# Changing a minibinder against a Lactobacillus head-tail connector protein

The target was a head-tail connector protein from Lactobacillus.

Target sequence: MTDSTGVTVDDLRDYLASDAPDEFLQRLIDEAEYDAHHIVGDDIPIERCRQNRDFNQAVRILADYDNASRGAQDSQAHAYPRSFLYRMNQCKWTLRRNADGSE

Starting binder sequence: GLKKMKAEMDKVADIYLIKAFKTTDPEENKRLMKEMKEKIDKIVKKYYDGVETEEELKRLKAVLFVFLTENGRDPEEAERAIARILARVRNQ

In silico complex, binder last:
């Protein structure tokens, strides 16, 4: 219950120490949330995911990774960083299990 | 050296985090994450046994810190994990 609103622009700005425009940071958040949410499962409400600390940290990590890799020309498929995998491994089954119990 | 230790730990993490990410079974996920921890402990033990000075120990801890934070832990989590890993390997 400590994370009730998910990753905000101010949160990501602080995490990255970035002076990028708000709309750019919001786009990074939205794209990272989409990926993380899809991995948890589209049937789990995003609002529930946003209450999970590991999910929110995964969103920050992926947003950071995507920000850092924006200028690179890379023909490889987008691989998730190990830190993202770690956080998703921490939260995915907890979120799915809790959703089953709270329907 | 310690670059080799980091490389060994990175290889283990690459294998196990991907396997755990891909599993559809929460118990298999738990098992894989536990097995990763055990393999990391063995690597740390191997290099810890060669530590003779406080300076070498500080360098080993710094490598562990980099590894753990690259693998998703925040600094406080990483420091606690380092302490637990070293306590385990000292007692072997």
């Amino acid at each position: 219950m400590t994370d009730s609103t998910g990753v905000t622009v101010d949160d990501l700005r602080d995490y990255l120490a970035s002076d990028a425009p708000d709309e750019f940071l919001q786009r990074l958040i939205d794209e990272a949330e989409y990926d993380a949410h899809h991995i948890v499962g589209d049937d789990i409400p995003i609002e529930r995911c946003r209450q999970n600390r590991d999910f929110n940290q995964a969103v920050r990590i992926l947003a950071d990774y995507d920000n850092a890799s924006r200028g690179a020309q890379d023909s490889q498929a987008h691989a998730y960083p190990r830190s993202f995998l770690y956080r998703m491994n921490q939260c995915k089954w907890t979120l799915r299990r809790n959703a089953d119990g709270s329907e | 050296g310690l670059k080799k230790m980091k490389a060994e730990m990175d290889k283990v993490a690459d294998i196990y985090l991907i396997k755990a990410f891909k599993t559809t079974d929460p118990e298999e996920n738990k098992r894989l994450m536990k097995e990763m921890k055990e393999k990391i402990d063995k690597i740390v033990k191997k290099y810890y046994d060669g530590v003779e000075t406080e300076e070498e120990l500080k360098r080993l801890k710094a490598v562990l810190f980099v590894f753990l934070t690259e693998n998703g832990r925040d600094p406080e989590e990483a420091e606690r994990a380092i302490a637990r890993i070293l306590a385990r390997v000292r007692n072997q």

All structures and effects on binding described here were computed, and none was measured.

## Thr24 to Lys

Carrying Thr24 to Lys, the binder was predicted to match the starting design, so the change was not kept. Position 24 lay in a binder loop, where threonine and lysine alike only grazed the target's Trp93. The added length and charge found no new partner.

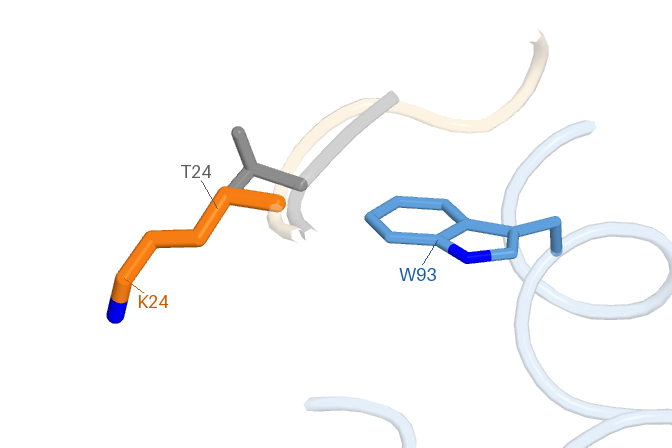
Thr24 to Lys near Trp93, with the old side chain gray, the new one orange and target residues blue. These views use one predicted model apiece and draw its polar contacts as dashes; the discussion ignores those that don't recur across predictions.

## Phe21 to Val, Thr23 to Ile and Arg73 to Tyr

Together, Phe21 to Val, Thr23 to Ile and Arg73 to Tyr were predicted to be detrimental to binding and were dropped. The variant could not be placed reliably on the target.

Phe21, in the binder's first helix, had nestled against the target's Ile39, Tyr80, Leu85 and Met88, with a backbone hydrogen bond to Asn89. In the binder's loops, Arg73 had rested on target Tyr86, while Thr23 only brushed Trp93. Valine may have been too small for the hydrophobic patch, but no single change could be blamed.

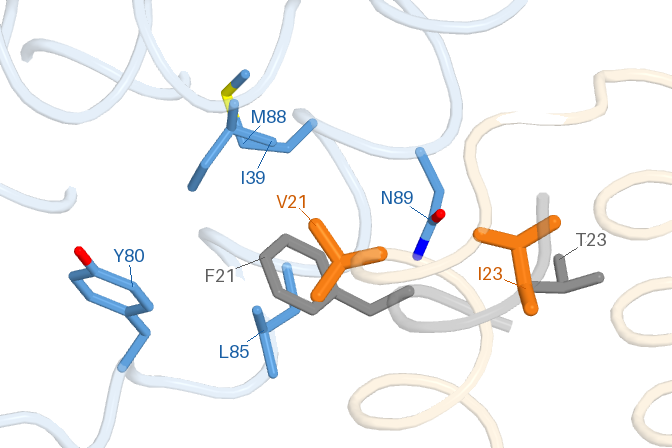
Phe21 to Val and Thr23 to Ile, with target Ile39, Tyr80, Leu85, Met88 and Asn89.

## Leu17 to Tyr, Phe21 to Lys and Phe67 to Leu

For Leu17 to Tyr, Phe21 to Lys and Phe67 to Leu, the computed verdict was unfavorable, with no dependable binding arrangement. All were discarded.

Leu17, a helical turn from Phe21, had packed against the target's Arg82, Leu85 and Tyr86. Phe67, in the third helix, had scarcely reached Arg82. Tyrosine might have crowded the leucine's site, and lysine would have put a charge on a hydrophobic surface, though these effects were not separated.

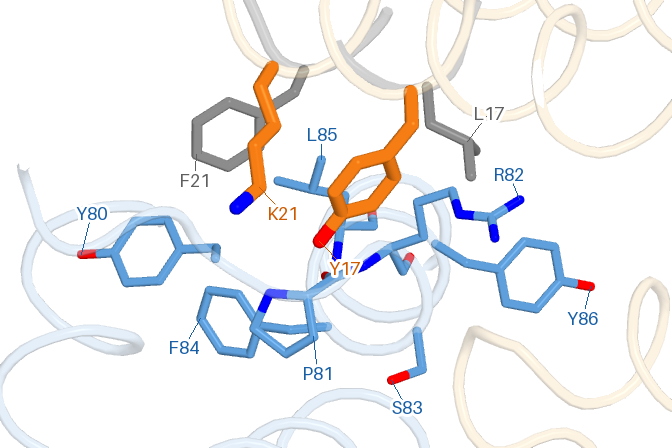
Phe21 to Lys and Leu17 to Tyr, laid onto the earlier design's pose, with target residues including Tyr80, Arg82, Leu85 and Tyr86.

## Asp10 to Ala, Ala13 to Pro and Glu77 to Asn

The variant with Asp10 to Ala, Ala13 to Pro and Glu77 to Asn lost predicted affinity and was set aside, its position on the target uncertain.

The binder's Asp10 and Glu77 had formed salt bridges with the target's Arg82 and Arg87, respectively, and neutral replacements could not preserve them. Ala13 had packed against Arg82 from within the first helix, where proline would tend to disrupt the backbone. Any of these could have contributed.

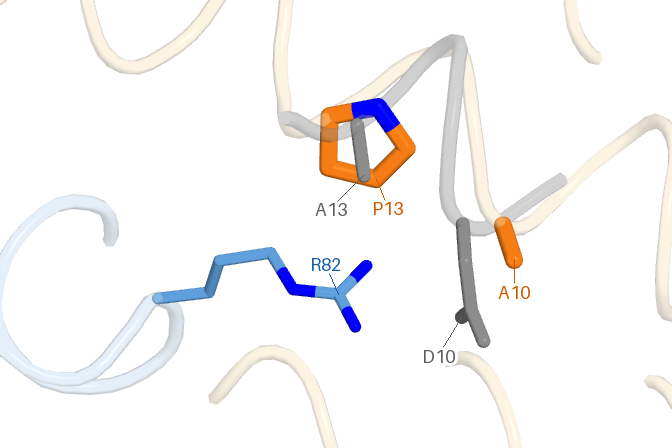
Asp10 to Ala and Ala13 to Pro beside target Arg82.

## Glu77 to Leu

In the predictions, Glu77 to Leu appeared to compromise binding, and it was rejected. No trustworthy complex emerged. Leucine could not reproduce the salt bridge from the binder's fourth helix to the target's Arg87. As with the earlier asparagine, the result suggested that the negative charge mattered, and this time the change stood alone.

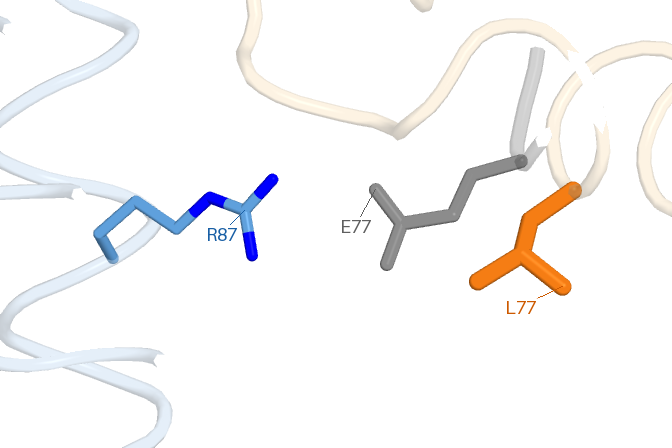
Glu77 to Leu beside target Arg87.

## Pro26 to Ser, Arg73 to Leu and Asp74 to Glu

With Pro26 to Ser, Arg73 to Leu and Asp74 to Glu, predicted affinity fell, and the starting design remained the best design so far.

Pro26, at the start of the binder's second helix, had lain against target Trp93. In the loop before the fourth helix, Arg73 had leaned on target Tyr86 and Asp74 had skimmed Arg87. Disturbed packing on either aromatic ring was a possible cause, but the variant's placement was too uncertain to tell.

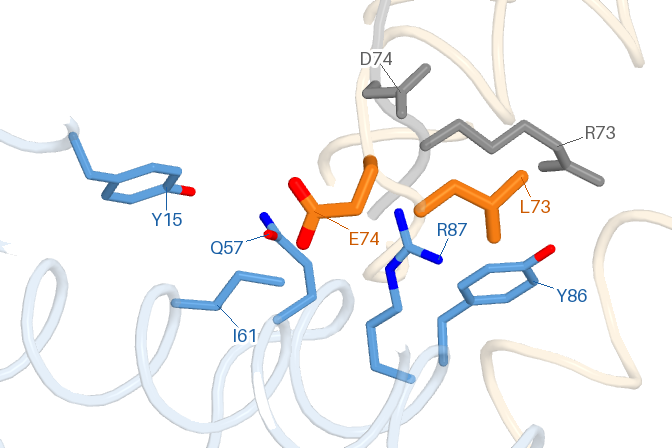
Arg73 to Leu and Asp74 to Glu, laid onto the earlier design's pose, with target residues including Tyr86 and Arg87.

## Pro26 to Glu

Carrying Pro26 to Glu, the binder formed a stronger predicted interaction and became the best design so far.

Glutamate still packed against the target's Trp93 and added a salt bridge to Arg97, which probably explained the gain. Nearby, the binder's Asn29 gained a hydrogen bond to target Asn89, while Leu17 and Phe21 lost their backbone hydrogen bonds to it.

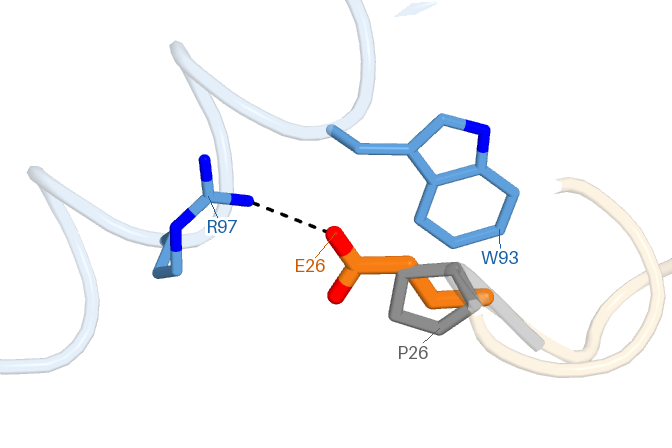
Pro26 to Glu with target Trp93 and Arg97.

## Asn71 to Val

Applied to this binder, Asn71 to Val was predicted to be highly detrimental and was dropped. Asn71, in the third helix, had packed against the target's Arg82 and hydrogen-bonded to it. Valine has no polar group to offer and suits helices only modestly. The missing hydrogen bond may be why no convincing complex was found.

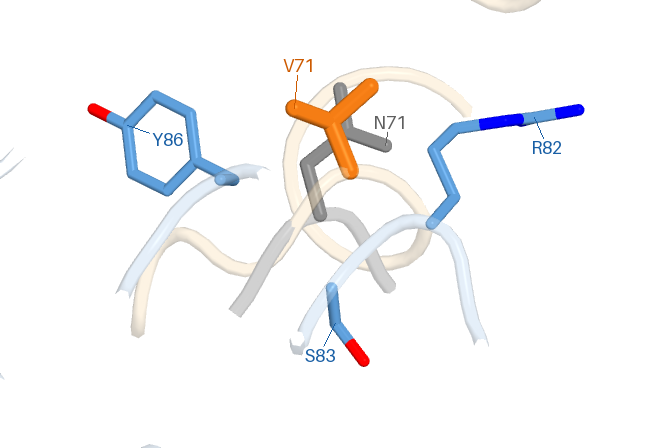
Asn71 to Val with target Arg82, Ser83 and Tyr86.

## Thr24 to Gln

For Thr24 to Gln, the computed verdict was neutral, and threonine stayed. Glutamine's longer polar side chain remained on the fringe of the target's Trp93, adding no firm contact.

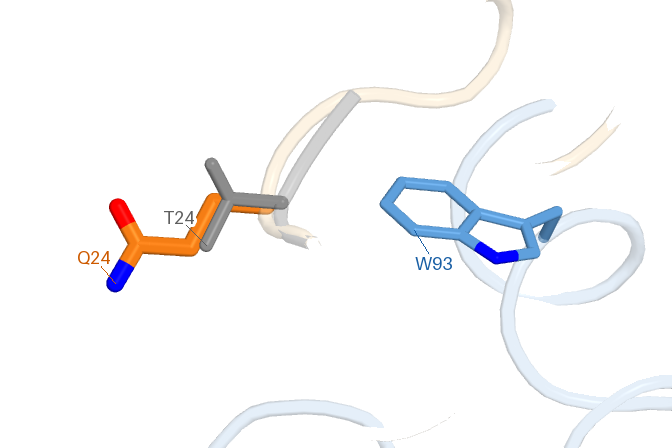
Thr24 to Gln near target Trp93.

## Thr24 to Ser

The Thr24 to Ser variant kept its predicted affinity and was not adopted. Serine, too, only brushed the target's Trp93. With long and short replacements behaving alike, this loop position seemed to contribute little.

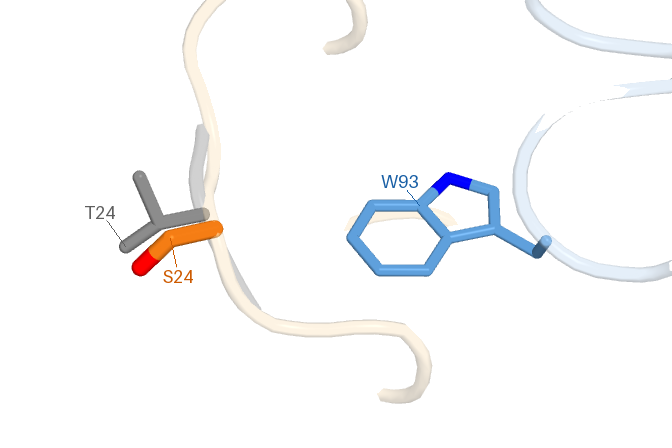
Thr24 to Ser near target Trp93.

## Glu26 to Ile

In the predictions, Glu26 to Ile appeared to compromise binding severely, so glutamate was retained. Isoleucine packed against the target's Trp93 and Arg96 but gave up the salt bridge to Arg97. As the comparison with proline had suggested, hydrophobic contact here seemed worth less than contact combined with a complementary charge.

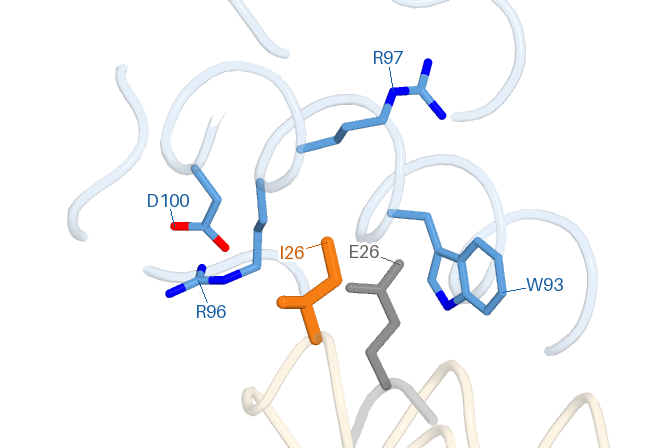
Glu26 to Ile with target Trp93, Arg96, Arg97 and Asp100.

## Ile18 to Thr

For the Ile18 to Thr variant, predicted affinity stayed level, and the change was left out. Although next to Leu17 in the first helix, either side chain had only glancing contact with the target's Leu85. There was apparently little hydrophobic packing to lose.

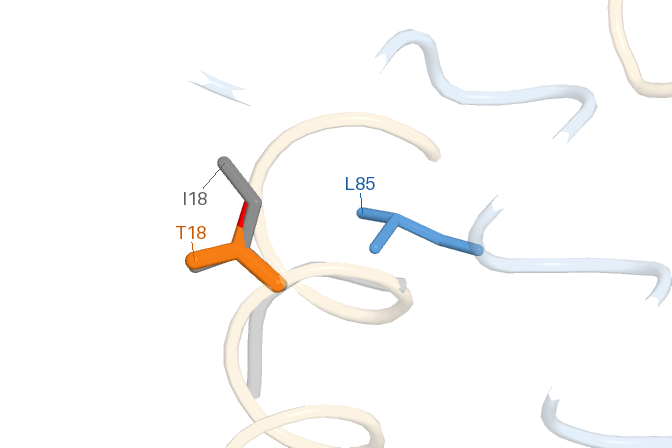
Ile18 to Thr near target Leu85.

## Asp14 to Glu

Carrying Asp14 to Glu, the binder was predicted to interact more strongly than the best design so far, and replaced it. Aspartate had formed a salt bridge from the first helix to the target's Arg82, whereas glutamate hardly reached that residue. The contacts did not explain the gain. Glutamate generally suits helices better than aspartate, which may have helped.

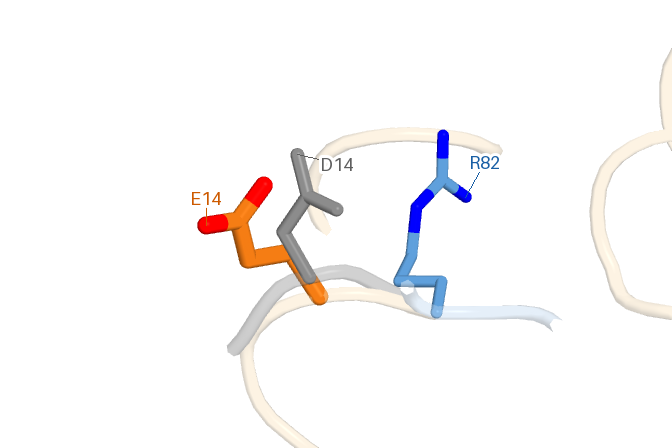
Asp14 to Glu near target Arg82.

## Arg73 to Lys

Arg73 to Lys was predicted to be detrimental to binding and was not kept. By now, this loop arginine both packed against the target's Tyr86 and hydrogen-bonded to it. Lysine did the same, so the contacts left the loss unexplained. Arginine's flat guanidinium group may simply have suited the ring better.

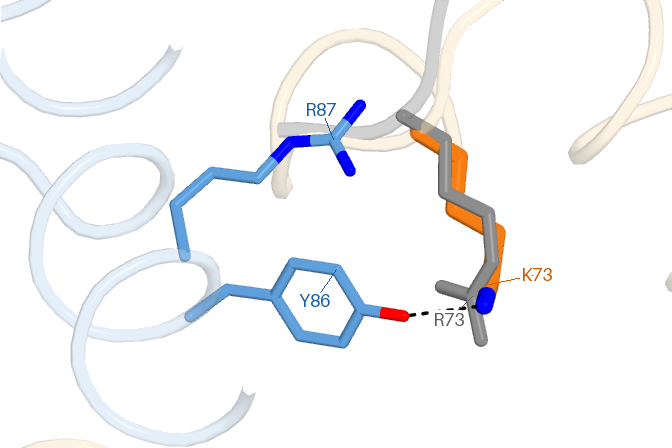
Arg73 to Lys with target Tyr86 and Arg87.

## Leu17 to Glu

For Leu17 to Glu, the computed verdict was strongly unfavorable, and the change was discarded. The variant had no reliable placement. Leucine had filled the space among the target's Arg82, Leu85 and Tyr86. Despite the neighboring arginine, this site seemed to need a well-fitting hydrophobic side chain, since shielding a carboxylate from water is costly.

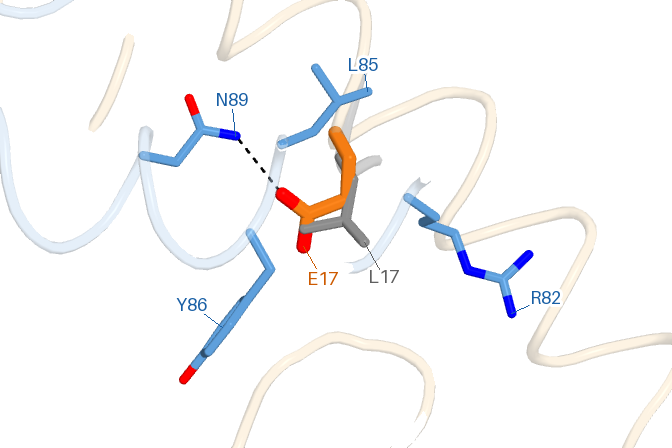
Leu17 to Glu with target Arg82, Leu85, Tyr86 and Asn89.

## Ala20 to Gln, Thr23 to Ala and Asp25 to Ser

The variant with Ala20 to Gln, Thr23 to Ala and Asp25 to Ser gained predicted affinity, and all three changes were carried forward.

In the first helix, glutamine packed against the target's Asn89, which alanine had only grazed. The loop residues stayed peripheral, position 23 near target Lys92 and Trp93, and position 25 near Trp93.

The binder's Leu17 and Phe21 regained their backbone hydrogen bonds to Asn89. Its Asn29 switched to bonding with the backbone of Asn89, and its Met33 stopped packing against that residue. A better fit around Asn89 was a plausible explanation, though no change could be credited alone.

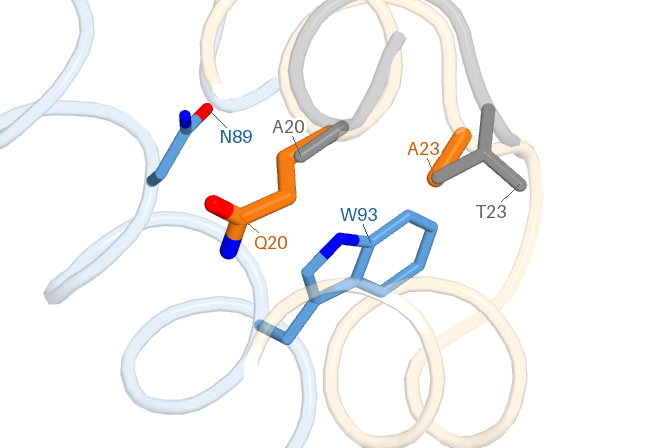
Thr23 to Ala and Ala20 to Gln with target Asn89 and Trp93.

## Ala7 to Glu, Lys30 to Phe and Met33 to Asn

In the predictions, Ala7 to Glu, Lys30 to Phe and Met33 to Asn together appeared neutral, and none was adopted. Position 7 in the first helix and position 30 in the second had no lasting target contact before or after. Position 33, also in the second helix, just skimmed target Gln90 either way. The binder's Glu26 added packing against target Arg97, without evident benefit.

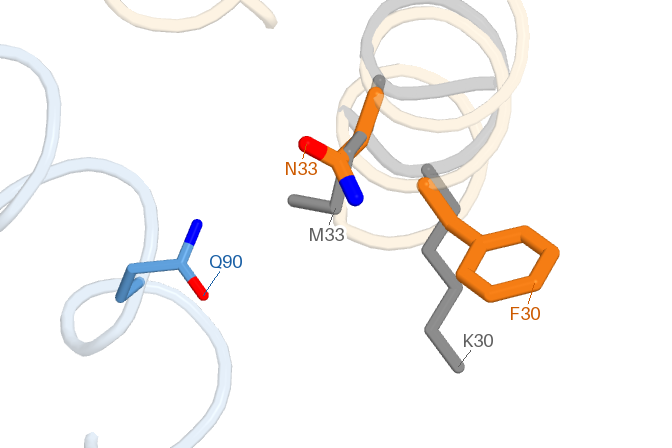
Met33 to Asn and Lys30 to Phe, with target Gln90.

## Gln20 to Arg

For the Gln20 to Arg variant, predicted affinity fell sharply, so glutamine stayed. Arginine still packed against the target's Asn89 and added a hydrogen bond to its backbone, but the binder's Asn29 lost its own bond to that backbone.

Farther away, binder Asp10 lost its salt bridge to target Arg82, and binder Arg73 no longer packed against target Tyr86. The longer, charged side chain may have shifted the binder, buying one contact at the expense of others.

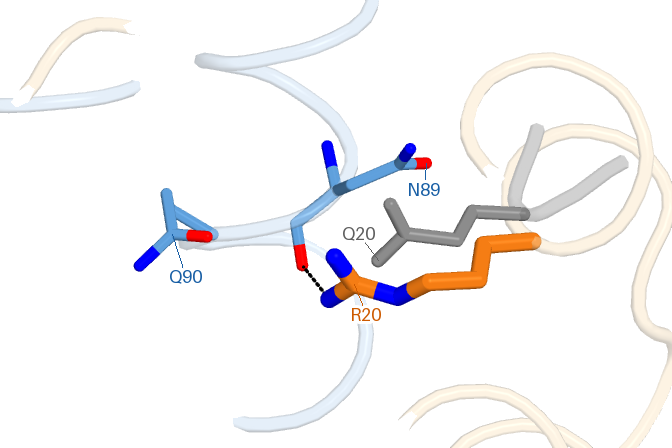
Gln20 to Arg with target Asn89 and Gln90.

## Ala87 to Glu

Carrying Ala87 to Glu, the binder was predicted to match the best design so far, and the change was not kept. This position in its fourth helix made no persistent target contact with either side chain, so the new charge presumably had nothing to act on.

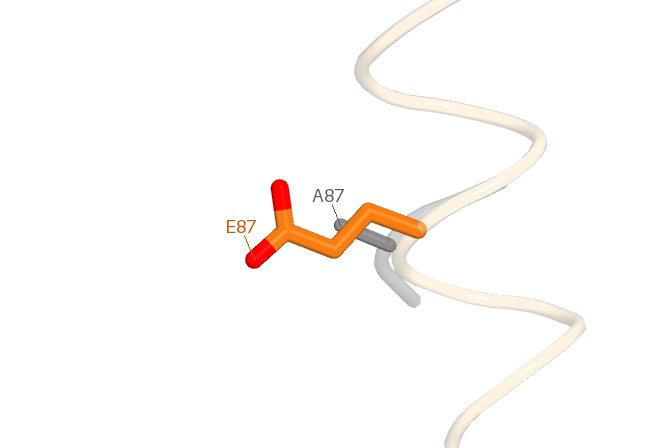
Ala87 to Glu on the binder, with no target residue close enough to be drawn.

## The resulting design

The best design overall combined Asp14 to Glu, Ala20 to Gln, Thr23 to Ala, Asp25 to Ser and Pro26 to Glu. It was predicted to bind far better than the starting design, with a confidently modelled interface.

Final binder sequence: GLKKMKAEMDKVAEIYLIKQFKATSEEENKRLMKEMKEKIDKIVKKYYDGVETEEELKRLKAVLFVFLTENGRDPEEAERAIARILARVRNQ

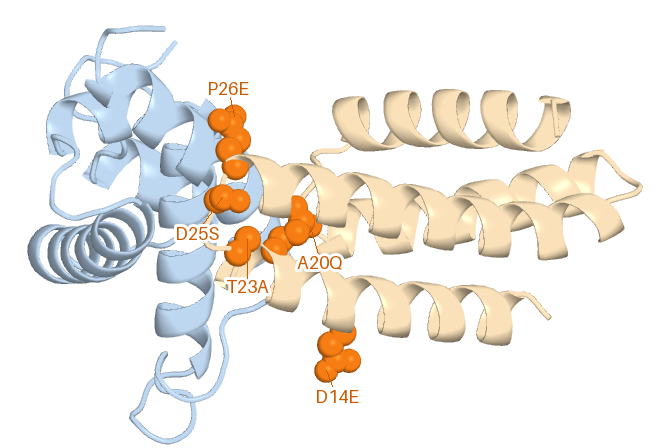
The whole final complex, with the target pale blue, the binder pale orange and side chains that differ from the start as orange spheres.

## What this target wants from a binder

The predictions favored a hydrophobic center, with binder Leu17 against target Arg82, Leu85 and Tyr86, and binder Phe21 against target Ile39, Tyr80 and Leu85. The evidence for leucine was more direct, since Phe21 was only changed in combination.

Around this center, they favored acidic and polar partners for the target's arginines: Glu26 for Arg97, Glu77 for Arg87, and Asn71 for Arg82. Binder Asp10 also paired with Arg82, though it was never tested alone, while position 14 did better as glutamate even without its salt bridge. Against target Tyr86, arginine was preferred to lysine at binder position 73. Binder Gln20 and Asn29 fitted around target Asn89, with Asn29 and Glu26 also covering target Trp93.

The predictions disfavored glutamate at binder position 17, arginine at 20, and aliphatic replacements for the polar partners at 26, 71 and 77. The changes tried at peripheral binder positions 7, 18, 24, 30, 33 and 87 made little predicted difference.